Nanobody mutations at the surface of a Pseudomonas HEAT repeat protein

The target is a HEAT repeat domain-containing protein from Pseudomonas, and the sequence used may be one domain of it. The site spans several helices and adjoining loops, with an exposed tyrosine and aliphatic side chains among charged residues.

Target sequence: MNIQNKLSLTELESLLKSDNEQELIEALMYAVFNIDESRWIQAKCHELIYSDKSLNIKGLAITCLGHVARIHGAIDKNITIPLLIKLSKDQDLSGRASDALDDIEQFVKNKDIIR

Starting nanobody (VHH): EVQLLESGGGEVQPGGSLRLSCAASGFTFSDYDMSWYRQAPGKQREWVSVINDQGDTGYAESVKGRFTISRDNAKNTLYLQMSSLRAEDTAVYYCAKLSLSTRSLKVDYWGQGTLVTVKP

Here is the predicted structure of the unmutated complex.
Amino acid sequence: MNIQNKLSLTELESLLKSDNEQELIEALMYAVFNIDESRWIQAKCHELIYSDKSLNIKGLAITCLGHVARIHGAIDKNITIPLLIKLSKDQDLSGRASDALDDIEQFVKNKDIIR
Amino acid sequence: EVQLLESGGGEVQPGGSLRLSCAASGFTFSDYDMSWYRQAPGKQREWVSVINDQGDTGYAESVKGRFTISRDNAKNTLYLQMSSLRAEDTAVYYCAKLSLSTRSLKVDYWGQGTLVTVKP
């Protein structure tokens, strides 16, 4: 995919549902680095993690939650952190989940704690 | 034996509200993350919302602010309160029990589904 052209949110929504794994991967990476809305990006990562997509796609979505922490300094503490803690115990996804948790610890200073 | 029994679907006008319920049995309900999925005609099933064992919630972008997931652990029941309904919310809605497995996060069990139709 040529990412030199700007993609609309509508185009990204469609690409993130693609059955073409390479197309989806490129769309997610484009969104993470080009969409200036951390809540939207996190929602898309959650949608992929809870989907029937491959471990490769779910793993990338987990890594991208870490990228959101690095780029935006903000993460949804209510759902994202407990999800990553559970995934850190998953045999297939634990490495990526632990890395994303480390990113959150390092780059998110003003954590919202909603009880 | 795990059972998930959805109810509360029906026909509603745009802007209307519905409350879906899912009666769960055959497992320790409070130990598990629970989720709603939906499948519109001719489309792939998509994730709608999750509530974890601590009561924290997450939502797909398309329903955020309009849908509220909740659980009553004493009654072994999962809920989805839907408001400001739109035509694109028309779908069969499924209750899902998520895995505690140390293998990738997956749906362990699906309910039969309950149909929600939003008509002009």

Numbering is sequential along each chain and follows no antibody scheme. All structures and binding effects are computational predictions, not measurements. Each candidate is built from and compared with the baseline, the best design so far. Mutations are in the binder, and target residues are identified as such.

1. G58→R replaces a CDR2 glycine that grazes target I79. The result is a large predicted loss, and the binder can no longer be placed reliably. The position probably lacks room for a long, charged side chain.

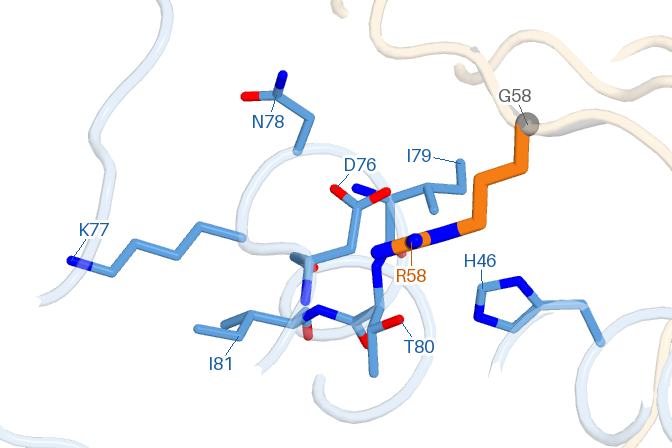
G58→R is overlaid on the baseline pose near target N78 and I79, with the old residue gray, the new one orange and target residues blue. Dashes in these pictures mark polar contacts in a single prediction; the text follows the consensus of the predictions, so the two can differ.

2. T102→H alters a CDR3 residue whose backbone hydrogen-bonds to that of target Q91. Predicted binding is essentially unchanged, and threonine stays. Histidine loses the bond and only brushes target K89, suggesting that this bond is not essential.

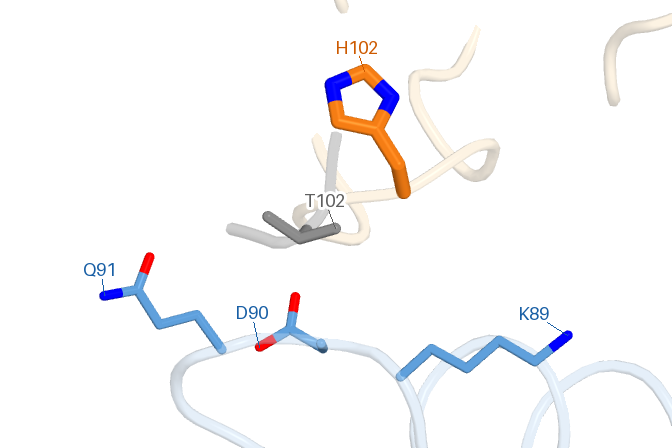
T102→H is shown with target K89, D90 and Q91.

3. V50→W enlarges a CDR2 residue that rests against target Y50 and I79. Predicted binding is sharply reduced. No dependable complex emerges, possibly because the indole cannot fit a space that suits valine.

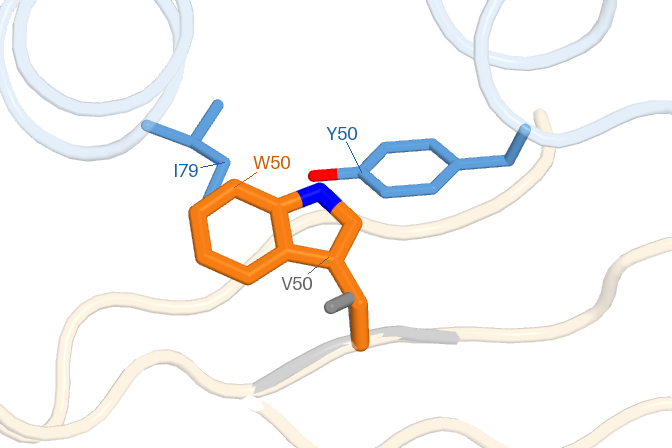
V50→W is overlaid on the baseline pose beside target Y50 and I79.

4. D53→P replaces a CDR2 aspartate that forms a salt bridge with target K86. A predicted loss follows. Proline makes no lasting contact, so the missing charge pair is a likely cause, although it may also strain the loop.

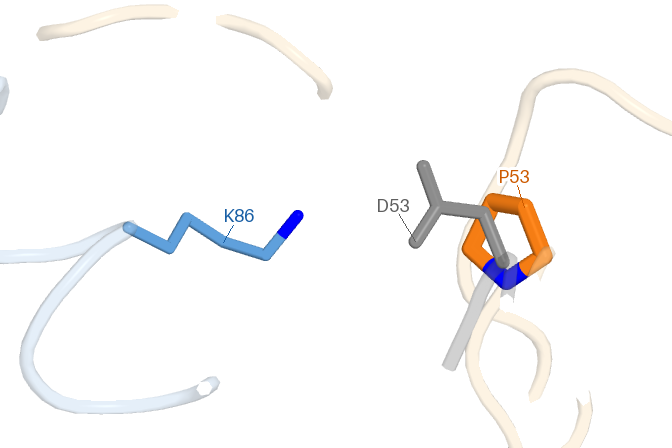
D53→P is shown with target K86.

5. D53→W puts an aromatic ring in place of the same partner of target K86. The predicted loss is large, and the binding mode becomes uncertain. Like proline, tryptophan removes the charge, and its bulk may add a further penalty.

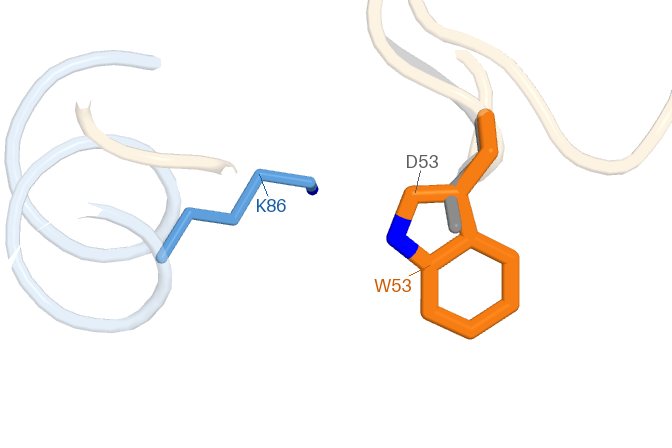
D53→W is overlaid on the baseline pose near target K86.

6. R103→E reverses a CDR3 charge in light contact with target D90, Q91 and D92. Predicted binding is improved, and this candidate becomes the baseline. Glutamate merely skims target D90. The contacts do not explain the gain, since an acidic loop would ordinarily favor arginine.

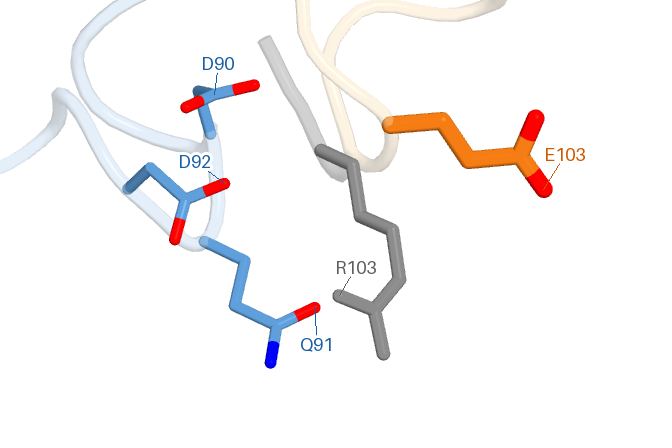
R103→E is shown beside target D90, Q91 and D92.

7. V50→S + D56→Q + S101→Q changes the valine against target Y50 and I79, a CDR2 aspartate against target N78, and a CDR3 serine grazing target D90. Together they give a large predicted loss. S50 retains only target Y50, and Q101 has no stable partner, while Q56 hydrogen-bonds to the target N78 backbone and reaches target P82. Poorer hydrophobic packing at position 50 may outweigh these additions, but the effects cannot be separated.

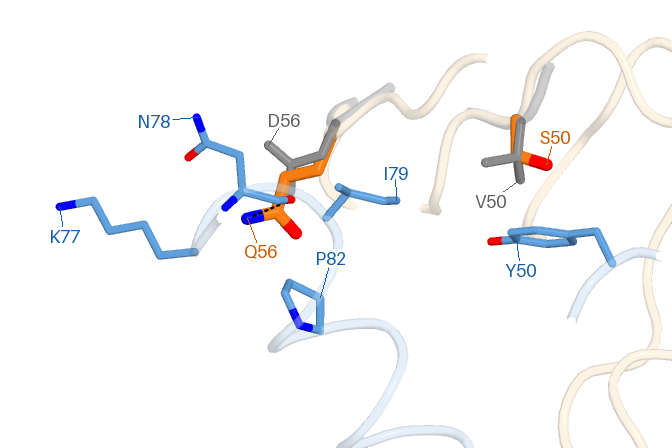
D56→Q and V50→S are shown with target Y50, N78, I79 and P82.

8. D53→E + G58→W + E103→R lengthens the acid paired with target K86, enlarges the glycine beside target I79, and restores arginine near target D90. Predicted binding is greatly reduced, with no reliable placement of the binder. Crowding at position 58 would agree with candidate 1, though the other two mutations may contribute.

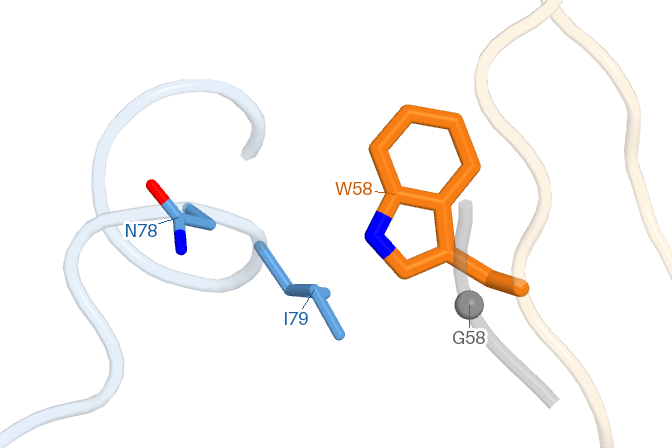
G58→W is shown with target N78 and I79.

9. S104→V changes a CDR3 residue whose backbone hydrogen-bonds to target D90. Predicted binding stays about level, so the baseline keeps serine. Valine preserves the bond and adds packing against target K86 and D90, apparently too little to matter here.

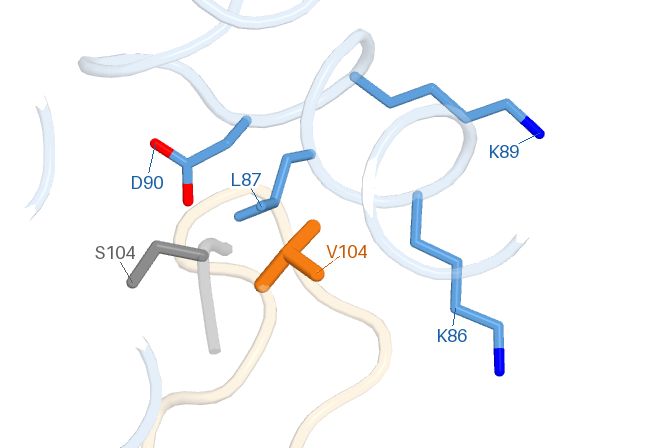
S104→V is shown with target K86, L87, K89 and D90.

10. V50→M places a longer, flexible hydrophobic residue where valine meets target Y50 and I79. The outcome is a large predicted loss. Methionine keeps contact with target Y50 but not I79. Taken with the tryptophan result, this suggests that the position needs a compact shape and that hydrophobicity alone is insufficient.

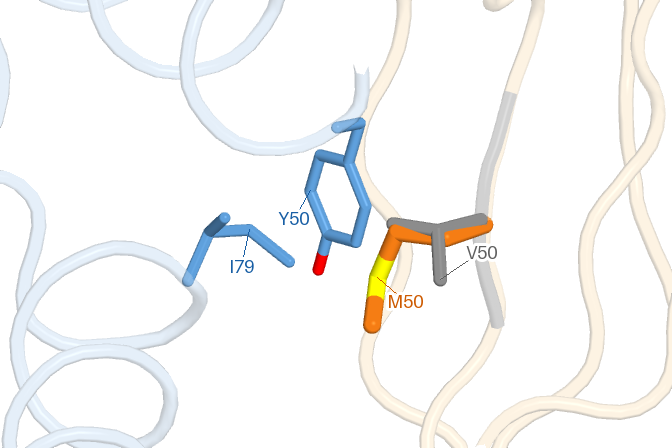
V50→M is shown with target Y50 and I79.

11. G58→P + S101→G + L105→G alters two residues lightly touching target I79 and D90, respectively, and a CDR3 leucine lying against target Y50, L83 and L87. Predicted binding is severely reduced, and no trustworthy pose remains. Removing leucine probably leaves that hydrophobic patch uncovered, but proline and the added glycines could also disturb the backbone.

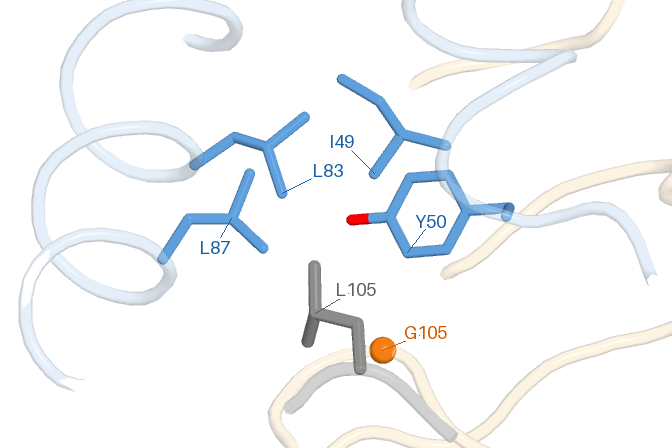
L105→G is shown with target I49, Y50, L83 and L87.

12. D56→G removes the CDR2 side chain that leans on target N78. This brings a predicted gain and joins E103 in the baseline. Glycine only brushes target N78 and I79, but binder N52 now hydrogen-bonds to the target N78 backbone, and framework E61 meets target K44. A smaller, more flexible residue may let CDR2 settle more favorably.

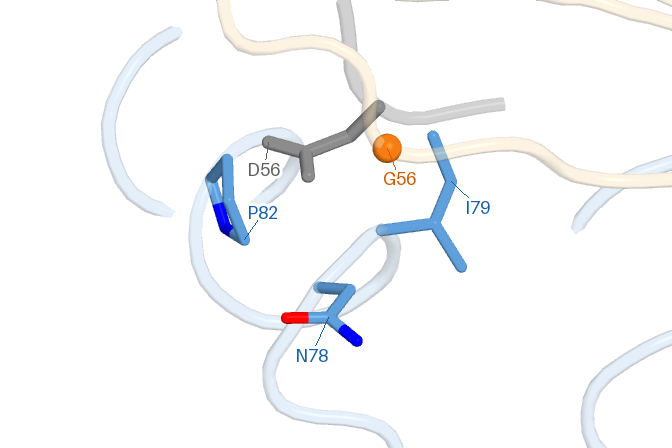
D56→G is shown with target N78, I79 and P82.

13. Q54→G + L98→Y + S104→V changes a CDR2 residue with no consistent contact, a CDR3 leucine against target Y50, and the serine bonded through its backbone to target D90. Predicted binding is improved, and all three are carried forward. G54 still has no partner. Y98 lies against target Y50 and hydrogen-bonds to its backbone, while V104 covers target K86, L87 and D90. CDR1 D33 also gains a hydrogen bond to target Y50, although binder contacts with target H46, E47 and I79 diminish. Fuller enclosure of target Y50 may help, but no single mutation can be credited.

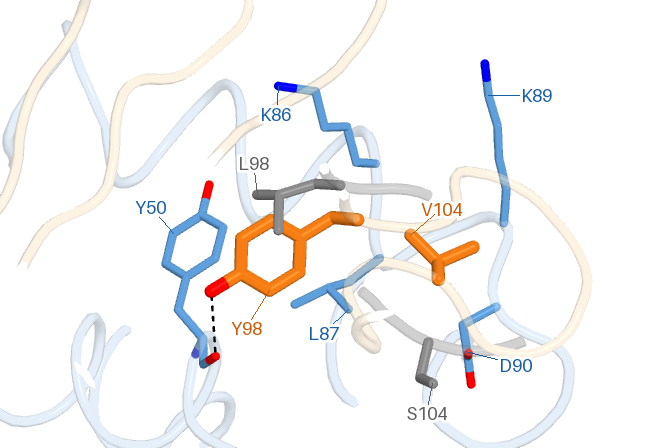
S104→V and L98→Y are shown with target Y50, K86, L87 and D90.

14. D33→E + Y98→M + E103→K changes the acid linking target Y50 and K86, the tyrosine against target Y50, and the glutamate skimming target D90 and Q91. The combination gives a predicted loss. E33 keeps its hydrogen bond and salt bridge, and K103 rests on target Q91, but M98 lacks tyrosine's hydrogen bond. Salt bridges from binder D53 to target K86 and binder E61 to target K44 also disappear, so the cost may be spread across the interface.

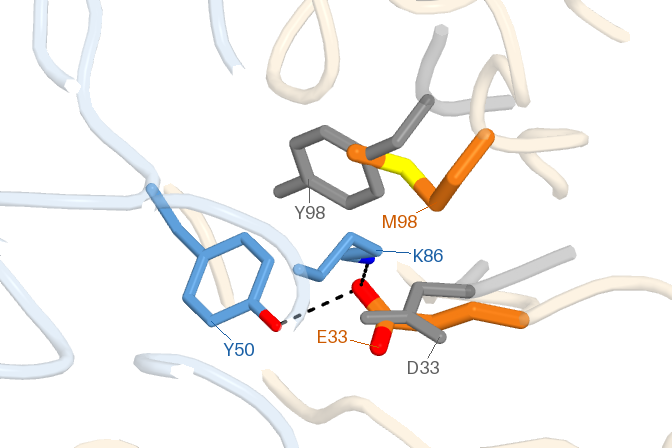
D33→E and Y98→M are shown with target Y50 and K86.

15. V50→W + D53→Q + V104→L replaces the valine against target Y50, an acid paired with target K86, and the valine over target K86, L87 and D90. Predicted binding is strongly reduced. W50 reaches target H46, Y50 and I79, but framework W47 leaves target Y50 and binder N52 loses its bond to target N78. Q53 offers target K86 only a hydrogen bond, and L104 trades target L87 for K89. Tryptophan, already costly alone, probably displaces its neighbors, and the lost charge may compound this.

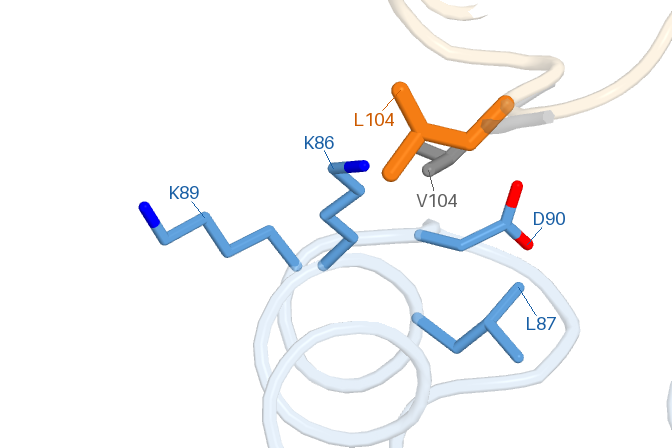
V104→L is shown with target K86, L87, K89 and D90.

16. L100→I + T102→R + V104→I changes CDR3 residues that contact target K86, target Q91, and target K86, L87 and D90, respectively. There is no appreciable change in predicted binding, and the baseline stands. I100 loses its contact, R102 adds a hydrogen bond to target Q91, and I104 extends to target K89. Binder E103 also approaches the like-charged target D92. These effects may cancel, or each may be small.

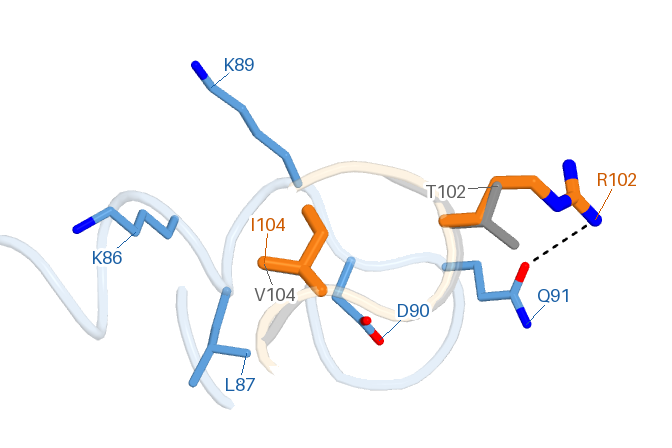
V104→I and T102→R are shown with target K86, L87, K89, D90 and Q91.

17. Y98→F removes the hydroxyl from the residue that lies against target Y50 and hydrogen-bonds to its backbone. Predicted binding is about the same, and tyrosine is retained. F98 keeps the packing without the bond. Binder D33 disengages from target Y50, while earlier contacts with target H46, E47 and I79 return. The hydroxyl appears dispensable, perhaps because this alternative packing compensates.

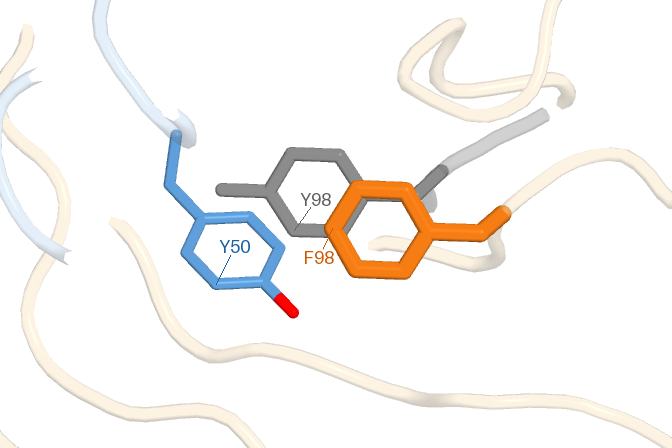
Y98→F is shown with target Y50.

The best design is candidate 13, carrying Q54→G + D56→G + L98→Y + R103→E + S104→V. It shows a large predicted gain over the starting nanobody, and its interface is modelled with confidence.

Final sequence: EVQLLESGGGEVQPGGSLRLSCAASGFTFSDYDMSWYRQAPGKQREWVSVINDGGGTGYAESVKGRFTISRDNAKNTLYLQMSSLRAEDTAVYYCAKYSLSTEVLKVDYWGQGTLVTVKP

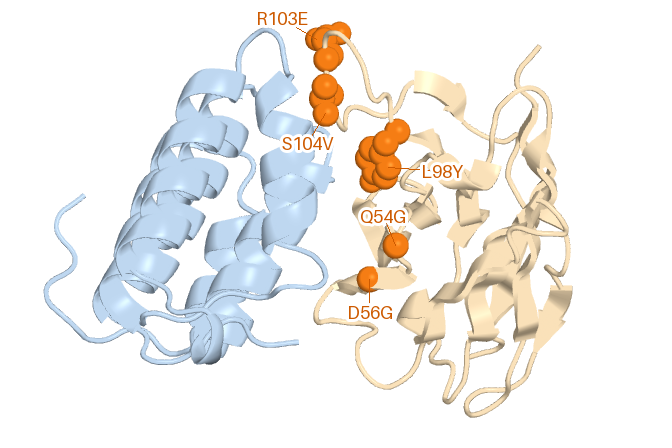
The final complex is shown with the target pale blue, the binder pale orange and side chains that differ from the start as orange spheres.

The predictions favor a binder that surrounds target Y50 and pairs acids with target K86. Binder W47, V50, Y98 and L105 supply the packing around target Y50, with hydrogen bonds from D33, Y37 and Y98. Position 50 does best with compact valine, while position 98 accepts tyrosine or phenylalanine. Aspartates at 33 and 53 provide the salt bridges to target K86.

Near target N78 and I79, glycine is favored at binder positions 56 and 58, with N52 bonding to the target backbone. CDR3 holds target D90 and Q91 partly through backbone hydrogen bonds, and its positions 102 and 104 tolerate several side chains. Glutamate is preferred to arginine at 103, for no evident structural reason. The predictions argue against bulk at 50 or 58, loss of the acid at 53 and, less certainly, removal of the leucine side chain at 105.